Mutating a nanobody against an Actinomadura helix-turn-helix protein

The target was a helix-turn-helix domain-containing protein from Actinomadura, possibly just one domain of it, with this sequence: MTTQLRSPHEQVAEEVRALLARRRMSGRAAARQLGWTSDYMHRRLDGRTAFDVNDVTAIARLLDVPISALFAGLDSRDDQTRKTLIPDLDKPITQR

The binder was a 112-residue nanobody (VHH), which started as: EVQLVESGGGLVQAGGSLRLSCVASGITVSTSTMAWYRQPPGNERDWVATITRYNTYYADSVKGRFTVSRDNAKNTLYLQMNSLEPEDTATYYCWDLGSDIWGQGTLVTVSS

Predicted structure:
Amino acid sequence: MTTQLRSPHEQVAEEVRALLARRRMSGRAAARQLGWTSDYMHRRLDGRTAFDVNDVTAIARLLDVPISALFAGLDSRDDQTRKTLIPDLDKPITQR
Amino acid sequence: EVQLVESGGGLVQAGGSLRLSCVASGITVSTSTMAWYRQPPGNERDWVATITRYNTYYADSVKGRFTVSRDNAKNTLYLQMNSLEPEDTATYYCWDLGSDIWGQGTLVTVSS
């Protein structure tokens, strides 16, 4: 088991938890507003079950963030490899 | 039953530091998503900082000055506040996402 490498759905759950906390919103309150059961939300917030595309879209709308915000930090060794192989890269971060 | 108890507030001069504590029971702080909020006199509660299992997040107004952390052995959440300004004057609350439980708050007064 690769416990050091978080799955994409666990990383999404992490971001949802952070955004909920910033809005002072419990998982139960968010589920209520989305018309979901508390159990449905709990399983996904814990990372046991993945949020699907419809779920992340509904959550992004609820929290008034772009869907891409829920995928923040979904990065891999490609980003680390690029930093290692291109030590003299001067391009602004926005050109990547 | 979940219970959160804040402490460490007090009177401090601008530029000073304080460390707030939030002792938790009924939850495990190390795996919980918890946040610090503050309520300035006569205003609504404002988000200050969040700690999740893997990350920390800060409001722009406190970034670089405040640090959230935890002590797993003591089941305690901390807020280290440095370079305090009079606008940081507020009652500070800790909150747990999973239980939706608040502490009673601890008052921080920053004098100029």
């Amino acid at each position: 088991m690769t416990t050091q490498l978080r799955s994409p759905h666990e990383q999404v759950a992490e971001e949802v938890r952070a955004l909920l906390a910033r809005r002072r919103m419990s998982g139960r309150a968010a589920a209520r507003q989305l018309g979901w059961t508390s159990d449905y939300m709990h399983r996904r917030l814990d990372g046991r079950t993945a949020f699907d595309v419809n779920d992340v879209t509904a959550i992004a709308r609820l929290l008034d963030v772009p869907i891409s915000a829920l995928f923040a930090g979904l990065d891999s060794r490609d980003d680390q490899t690029r930093k290692t192989l291109i030590p003299d890269l001067d391009k602004p971060i926005t050109q990547r | 039953e979940v219970q959160l108890v804040e402490s460490g507030g007090g009177l401090v001069q601008a530029g000073g530091s304080l460390r707030l504590s939030c002792v938790a029971s009924g939850i495990t702080v190390s795996t919980s998503t918890m946040a610090w909020y503050r309520q300035p006199p006569g205003n609504e509660r404002d988000w200050v900082a969040t700690i999740t299992r893997y990350n920390t997040y800060y409001a722009d107004s406190v970034k670089g000055r405040f640090t959230v952390s935890r002590d797993n052995a003591k089941n305690t959440l901390y807020l280290q506040m440095n370079s305090l300004e009079p606008e940081d004057t507020a009652t500070y609350y800790c909150w747990d996402l999973g239980s939706d439980i608040w502490g009673q708050g601890t008052l921080v007064t920053v004098s100029s």

The site centred on a helical stretch of the target (E14, E15, R17, A18, L20, A21, R22 and R23), continued through the R24, M25 and S26 loop to G27, and included R6, L45 and D46. Numbering is sequential along each chain, with no antibody scheme applied. All structures and binding effects here came from a prediction model, and none was measured at the bench.

In the starting model, the binder's CDR2 lay against target E14 and A18, CDR1 touched R17, and CDR3 reached from R17 to S26. Binder framework residues Y37, W47 and W102 covered the region around target R22 and R24. A script chose the mutations, applying each set to the running best.

1. T33R in CDR1 was likely very detrimental to binding, relative to the starting design. The threonine had rested against target R17, and the variant could not be placed with confidence. A long, positive side chain beside an arginine may have brought both crowding and repulsion.

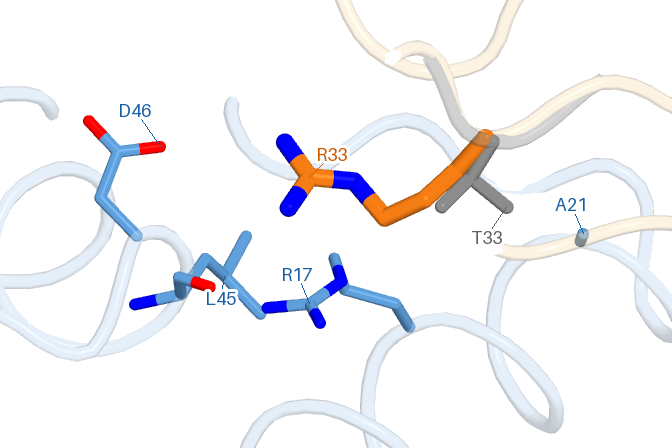
Binder T33R is shown near target R17, A21, L45 and D46, with the old side chain gray, the new one orange and target residues blue. The close-ups each come from a single predicted structure, whose polar contacts are dashed; only those that persist from model to model count as bonds in the text.

2. With T33Q applied, predicted binding was greatly reduced. Glutamine put no charge next to target R17, yet it also gave no reliable pose. Since both longer side chains fared badly, limited room seemed a better explanation than charge alone.

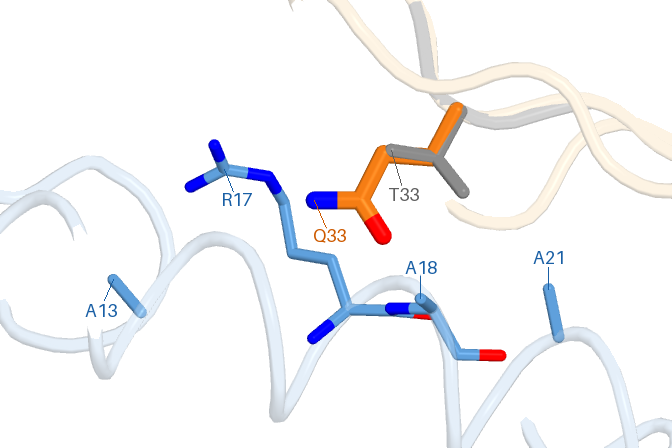
Binder T33Q is shown with target A13, R17, A18 and A21.

3. The T52H variant was predicted to be a far weaker binder than the running best. In CDR2, T52 had hydrogen-bonded to target E14 while lying against E14 and A18. Histidine yielded no trustworthy complex, perhaps because its ring could not fit where the small hydroxyl had bonded.

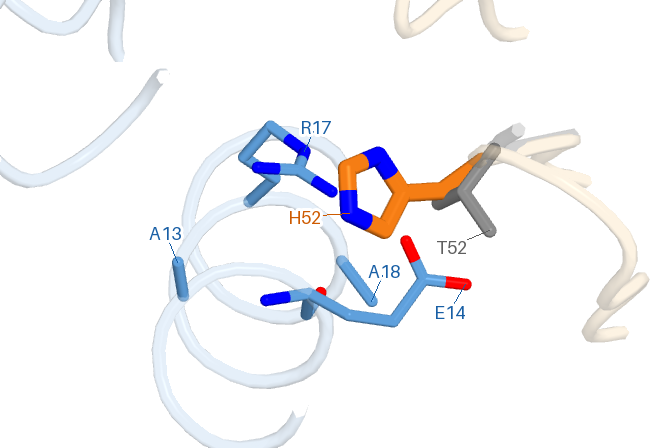
Binder T52H is shown with target A13, E14, R17 and A18.

4. The D100N variant lost predicted affinity. This CDR3 aspartate had touched target S26, and with asparagine the binder's placement became uncertain. The two residues are nearly the same shape, which suggested that negative charge mattered beside this arginine-rich surface.

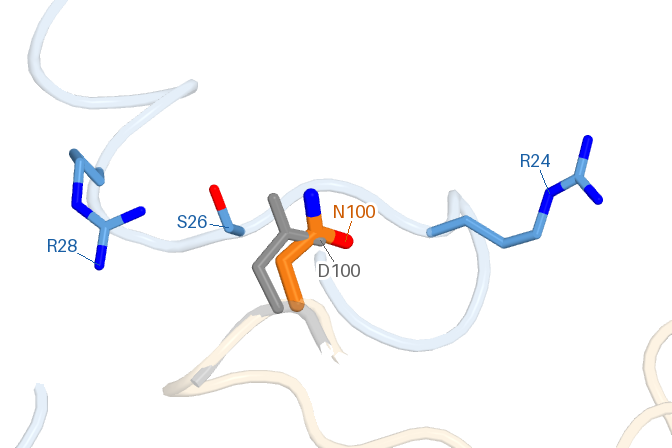
Binder D100N is shown with target R24, S26 and R28.

5. Given Y54H in CDR2, modelled binding rose. Tyrosine had only leaned on target R6 and E14. Histidine kept that packing, hydrogen-bonded to both, and added a backbone hydrogen bond to E14. Nearby, binder R53 gained a backbone bond to target E14, while binder N55 lost its bond to that residue. A smaller ring able to donate and accept hydrogen bonds plausibly suited this oppositely charged pair. Y54H was carried forward.

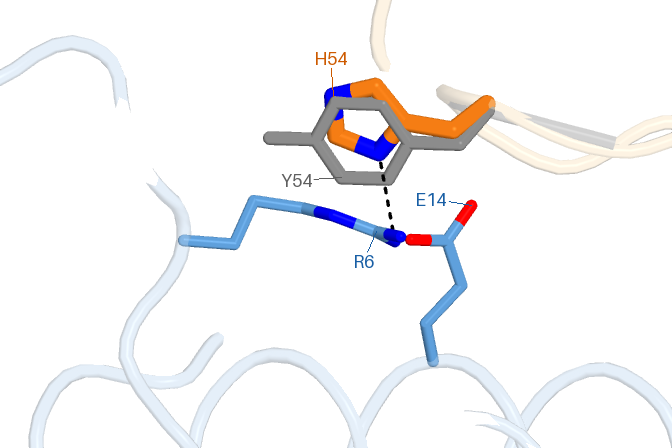
Binder Y54H is shown with target R6 and E14.

6. For Y57K with L97E, expected affinity was severely compromised. Binder Y57 had hydrogen-bonded to target E15 and covered A18, while binder L97 had sat against target R17 and S26. Both new charges looked complementary on paper, but no dependable pose emerged. Lost packing may have been responsible, though neither mutation could be blamed individually.

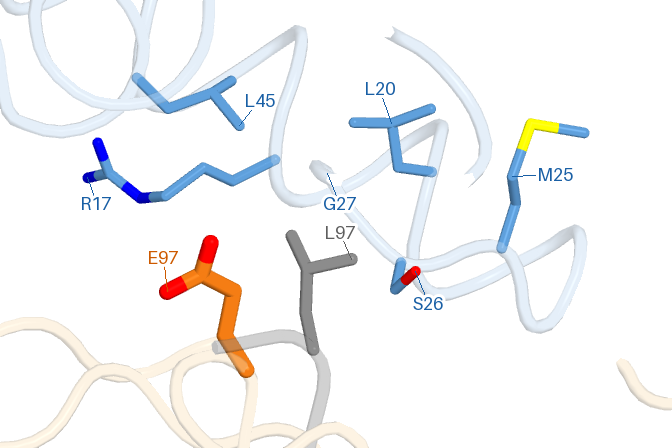
Binder L97E is shown with target R17, L20, M25, S26, G27 and L45.

7. H54R was likely to be much worse for binding than the running best. The histidine's hydrogen bonds to target R6 and E14 gave way to an unresolved interface. Arginine could in principle pair with E14, but its length and the like charge of R6 may have outweighed that.

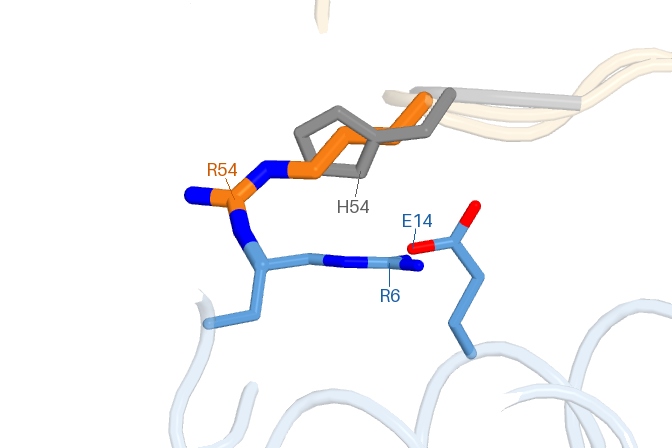
Binder H54R is shown with target R6 and E14.

8. With V29I and L97F applied together, computed binding was enhanced. Binder position 29, in CDR1, made no consistent target contact before or after. In CDR3, F97 retained leucine's contacts with target R17 and S26 and also reached L20, A21, G27 and L45. A broad ring covering this largely nonpolar patch was the more obvious explanation, but neither mutation was tested alone. Both were carried forward.

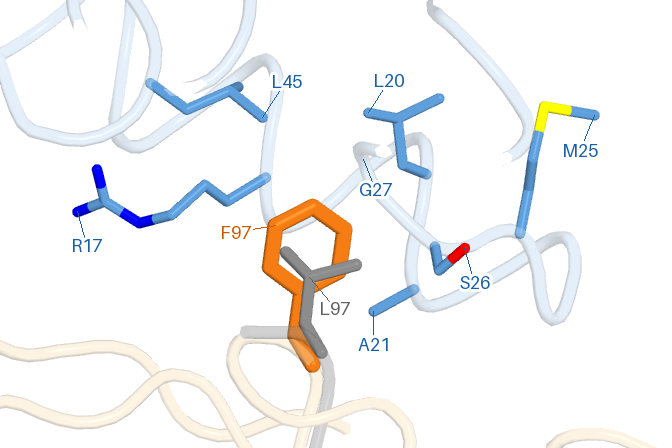
Binder L97F is shown with target R17, L20, A21, S26, G27 and L45.

9. The W95Y variant was modelled as a much weaker binder than the running best. The CDR3 tryptophan had spanned target A21, M25 and S26, and tyrosine left the docking in doubt. An aromatic ring alone was apparently insufficient, perhaps because only the larger indole bridged helix and loop.

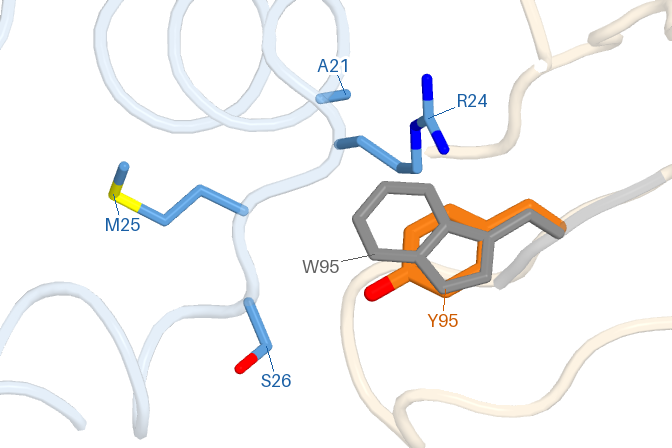
Binder W95Y is shown with target A21, R24, M25 and S26.

10. The R53F variant lost affinity in the prediction. This CDR2 position bonded to target E14 through its backbone with either side chain, so the contacts did not explain the loss.

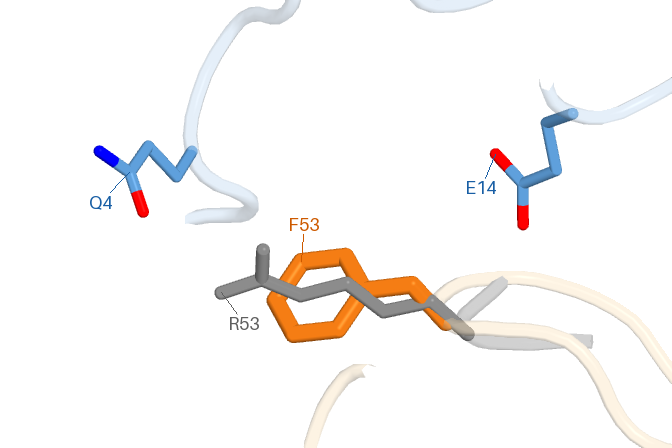
Binder R53F is shown with target Q4 and E14.

11. Given F97R, predicted binding dropped sharply. The ring had covered the patch around target L20, A21 and L45, and arginine produced no convincing pose. It probably put a charge on nonpolar surface, with target R17 close enough to repel it.

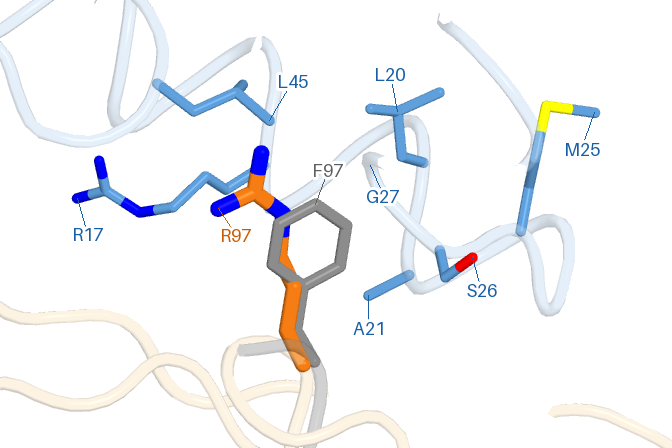
Binder F97R is shown with target R17, L20, A21 and L45.

12. For H54R, now in the background containing I29 and F97, computed affinity was again badly compromised. Histidine had contacted target R6 and hydrogen-bonded to E14, whereas the arginine variant could not be reliably docked. The changes elsewhere had apparently not made this position more tolerant.

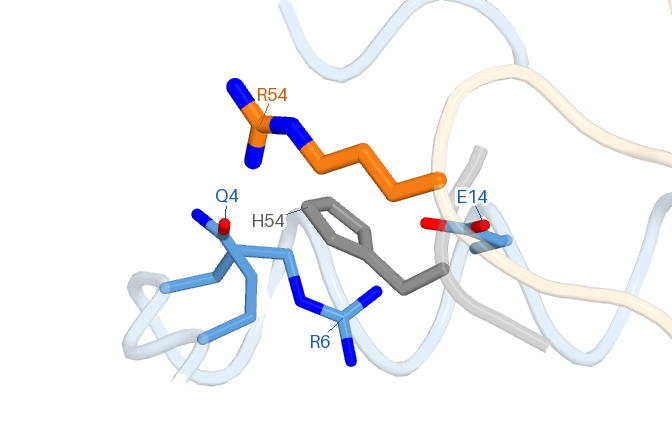
Binder H54R is shown with target Q4, R6 and E14.

13. D100Q was likely detrimental to binding, relative to the running best. Glutamine still touched target S26, but binder Y37 lost its hydrogen bond to the backbone of target R24. Together with D100N, this suggested a preference for negative charge, although D100 formed no salt bridge in the running best.

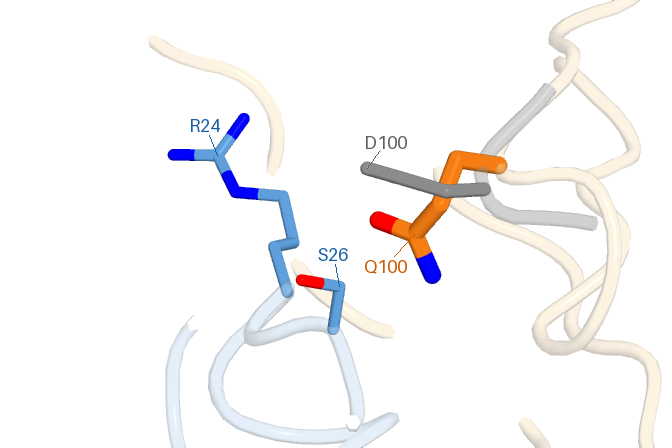
Binder D100Q is shown with target R24 and S26.

14. With H54T applied, modelled binding was reduced. Threonine preserved the contact with target R6 and the side-chain and backbone hydrogen bonds to E14, but no longer packed against E14. Tyrosine had offered packing without the bonds, so histidine's advantage may have been supplying both in a compact side chain.

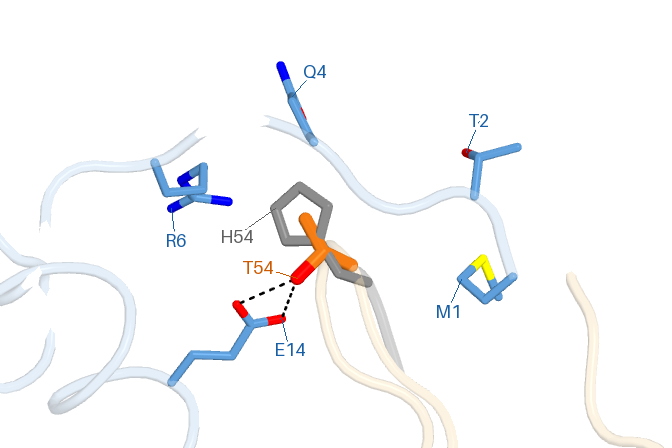
Binder H54T is shown with target Q4, R6 and E14.

15. The T50D variant was predicted to bind far more weakly than the running best. In CDR2, T50 had only grazed target A18, A21 and R22. Aspartate settled against A21, and binder D100 even gained a salt bridge to target R28. Those contacts did not account for the result, though burying a carboxylate against alanine could have been costly.

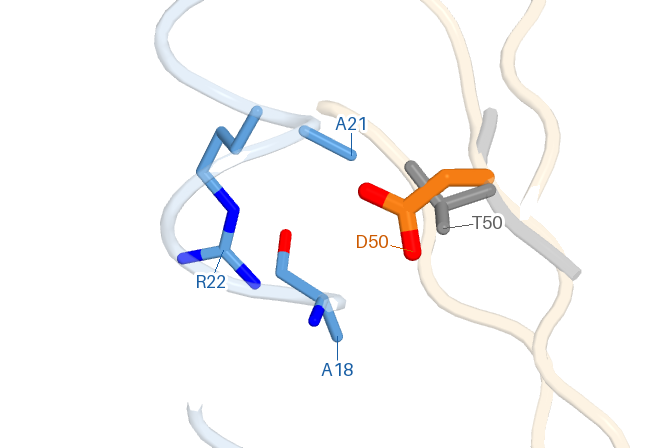
Binder T50D is shown with target A18, A21 and R22.

16. The T50M variant lost a great deal of predicted affinity. Threonine's light contact with the target helix was replaced by an uncertain pose. With both a charged and a longer nonpolar residue disfavored, this position seemed to need something small and neutral.

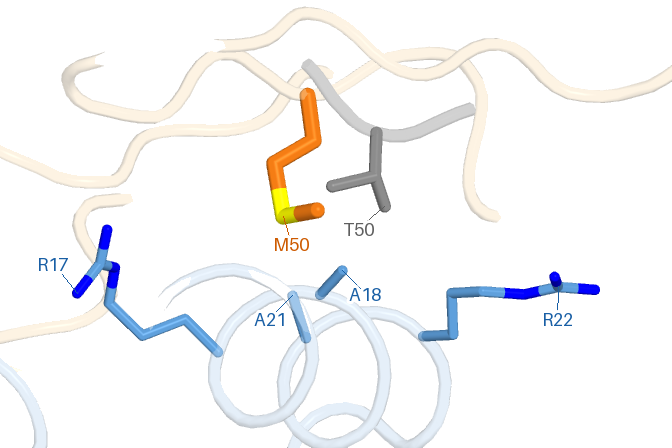
Binder T50M is shown with target R17, A18, A21 and R22.

17. Given F97E, computed binding fell steeply, and no credible complex formed in the model. Any attraction to target R17 presumably could not replace the ring's packing on L20, A21 and L45. Neither sign of charge had suited this position.

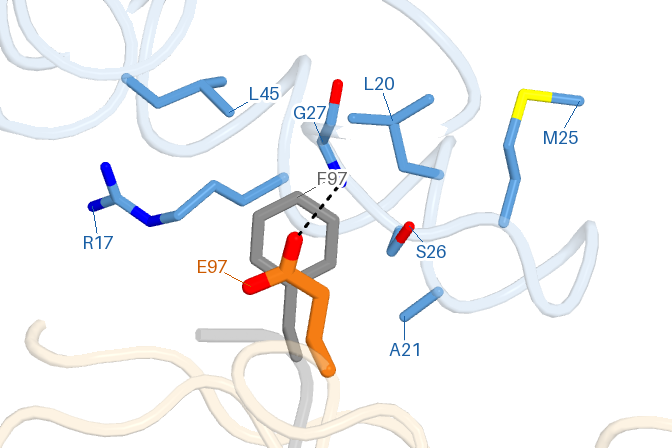
Binder F97E is shown with target R17, L20, A21 and L45.

18. For G98D in CDR3, predicted affinity was improved. Glycine had made no lasting target contact, whereas aspartate formed a salt bridge with target R17, and binder N55 gained a backbone hydrogen bond to target E14. The new carboxylate also lay near target D46, a possible repulsion that was apparently outweighed. Unlike F97E, this mutation offered R17 an acid while leaving the ring in place. G98D was carried forward.

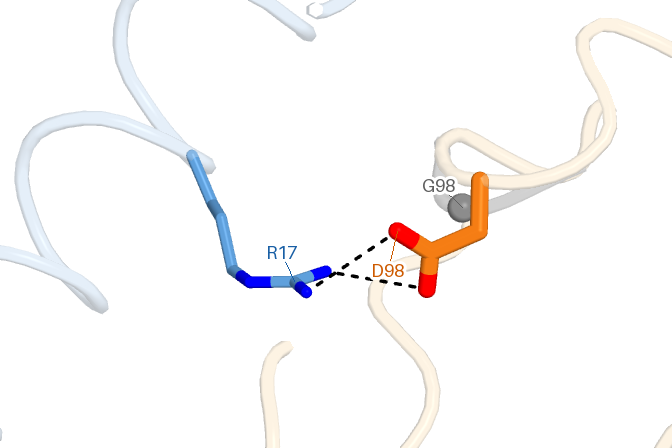
Binder G98D is shown with target R17.

19. F97N was expected to be highly detrimental to binding, relative to the running best. The ring's broad contact around target L20, A21 and L45 gave way to a poorly defined pose. Asparagine is neutral, so the problem it shared with arginine and glutamate was probably the loss of a large hydrophobic surface.

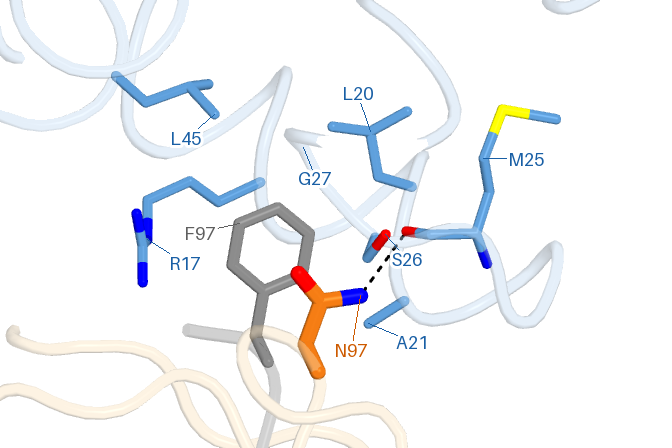
Binder F97N is shown with target R17, L20, A21 and L45.

The best design overall was variant 18, carrying V29I, Y54H, L97F and G98D: EVQLVESGGGLVQAGGSLRLSCVASGITISTSTMAWYRQPPGNERDWVATITRHNTYYADSVKGRFTVSRDNAKNTLYLQMNSLEPEDTATYYCWDFDSDIWGQGTLVTVSS

It was predicted to bind far better than the starting design, although confidence in its modelled interface was only moderate.

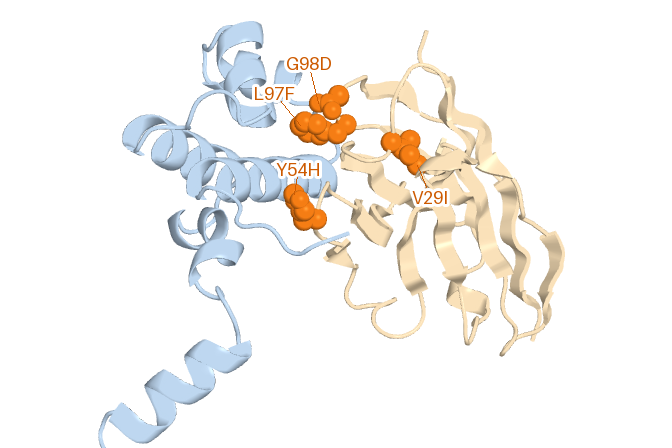
The final complex is shown with the target pale blue, the binder pale orange and the side chains that differ from the start as orange spheres.

The predictions favored a binder with large aromatics in CDR3: F97 on the patch around target L20, A21 and L45, and W95 against target A21. Beside them they favored acids, with binder D98 paired to target R17 and binder D100 next to target S26. Around target E14 and R6, the preference was for compact hydrogen-bonding side chains, namely binder T52 and H54, supported by the CDR2 backbone. Binder Y57 held target E15 and A18, and framework Y37, W47 and W102 covered target A21, R22 and R24, though none of these aromatics was mutated alone.

The predictions argued against longer or bulkier side chains at binder positions 33, 50 and 52, an acid at 50, phenylalanine at 53, arginine or threonine at 54, tyrosine at 95, polar or charged residues at 97, and neutral amides at 100. Although the site was rich in charges, the added charge they rewarded was one that reached a partner without giving up existing packing.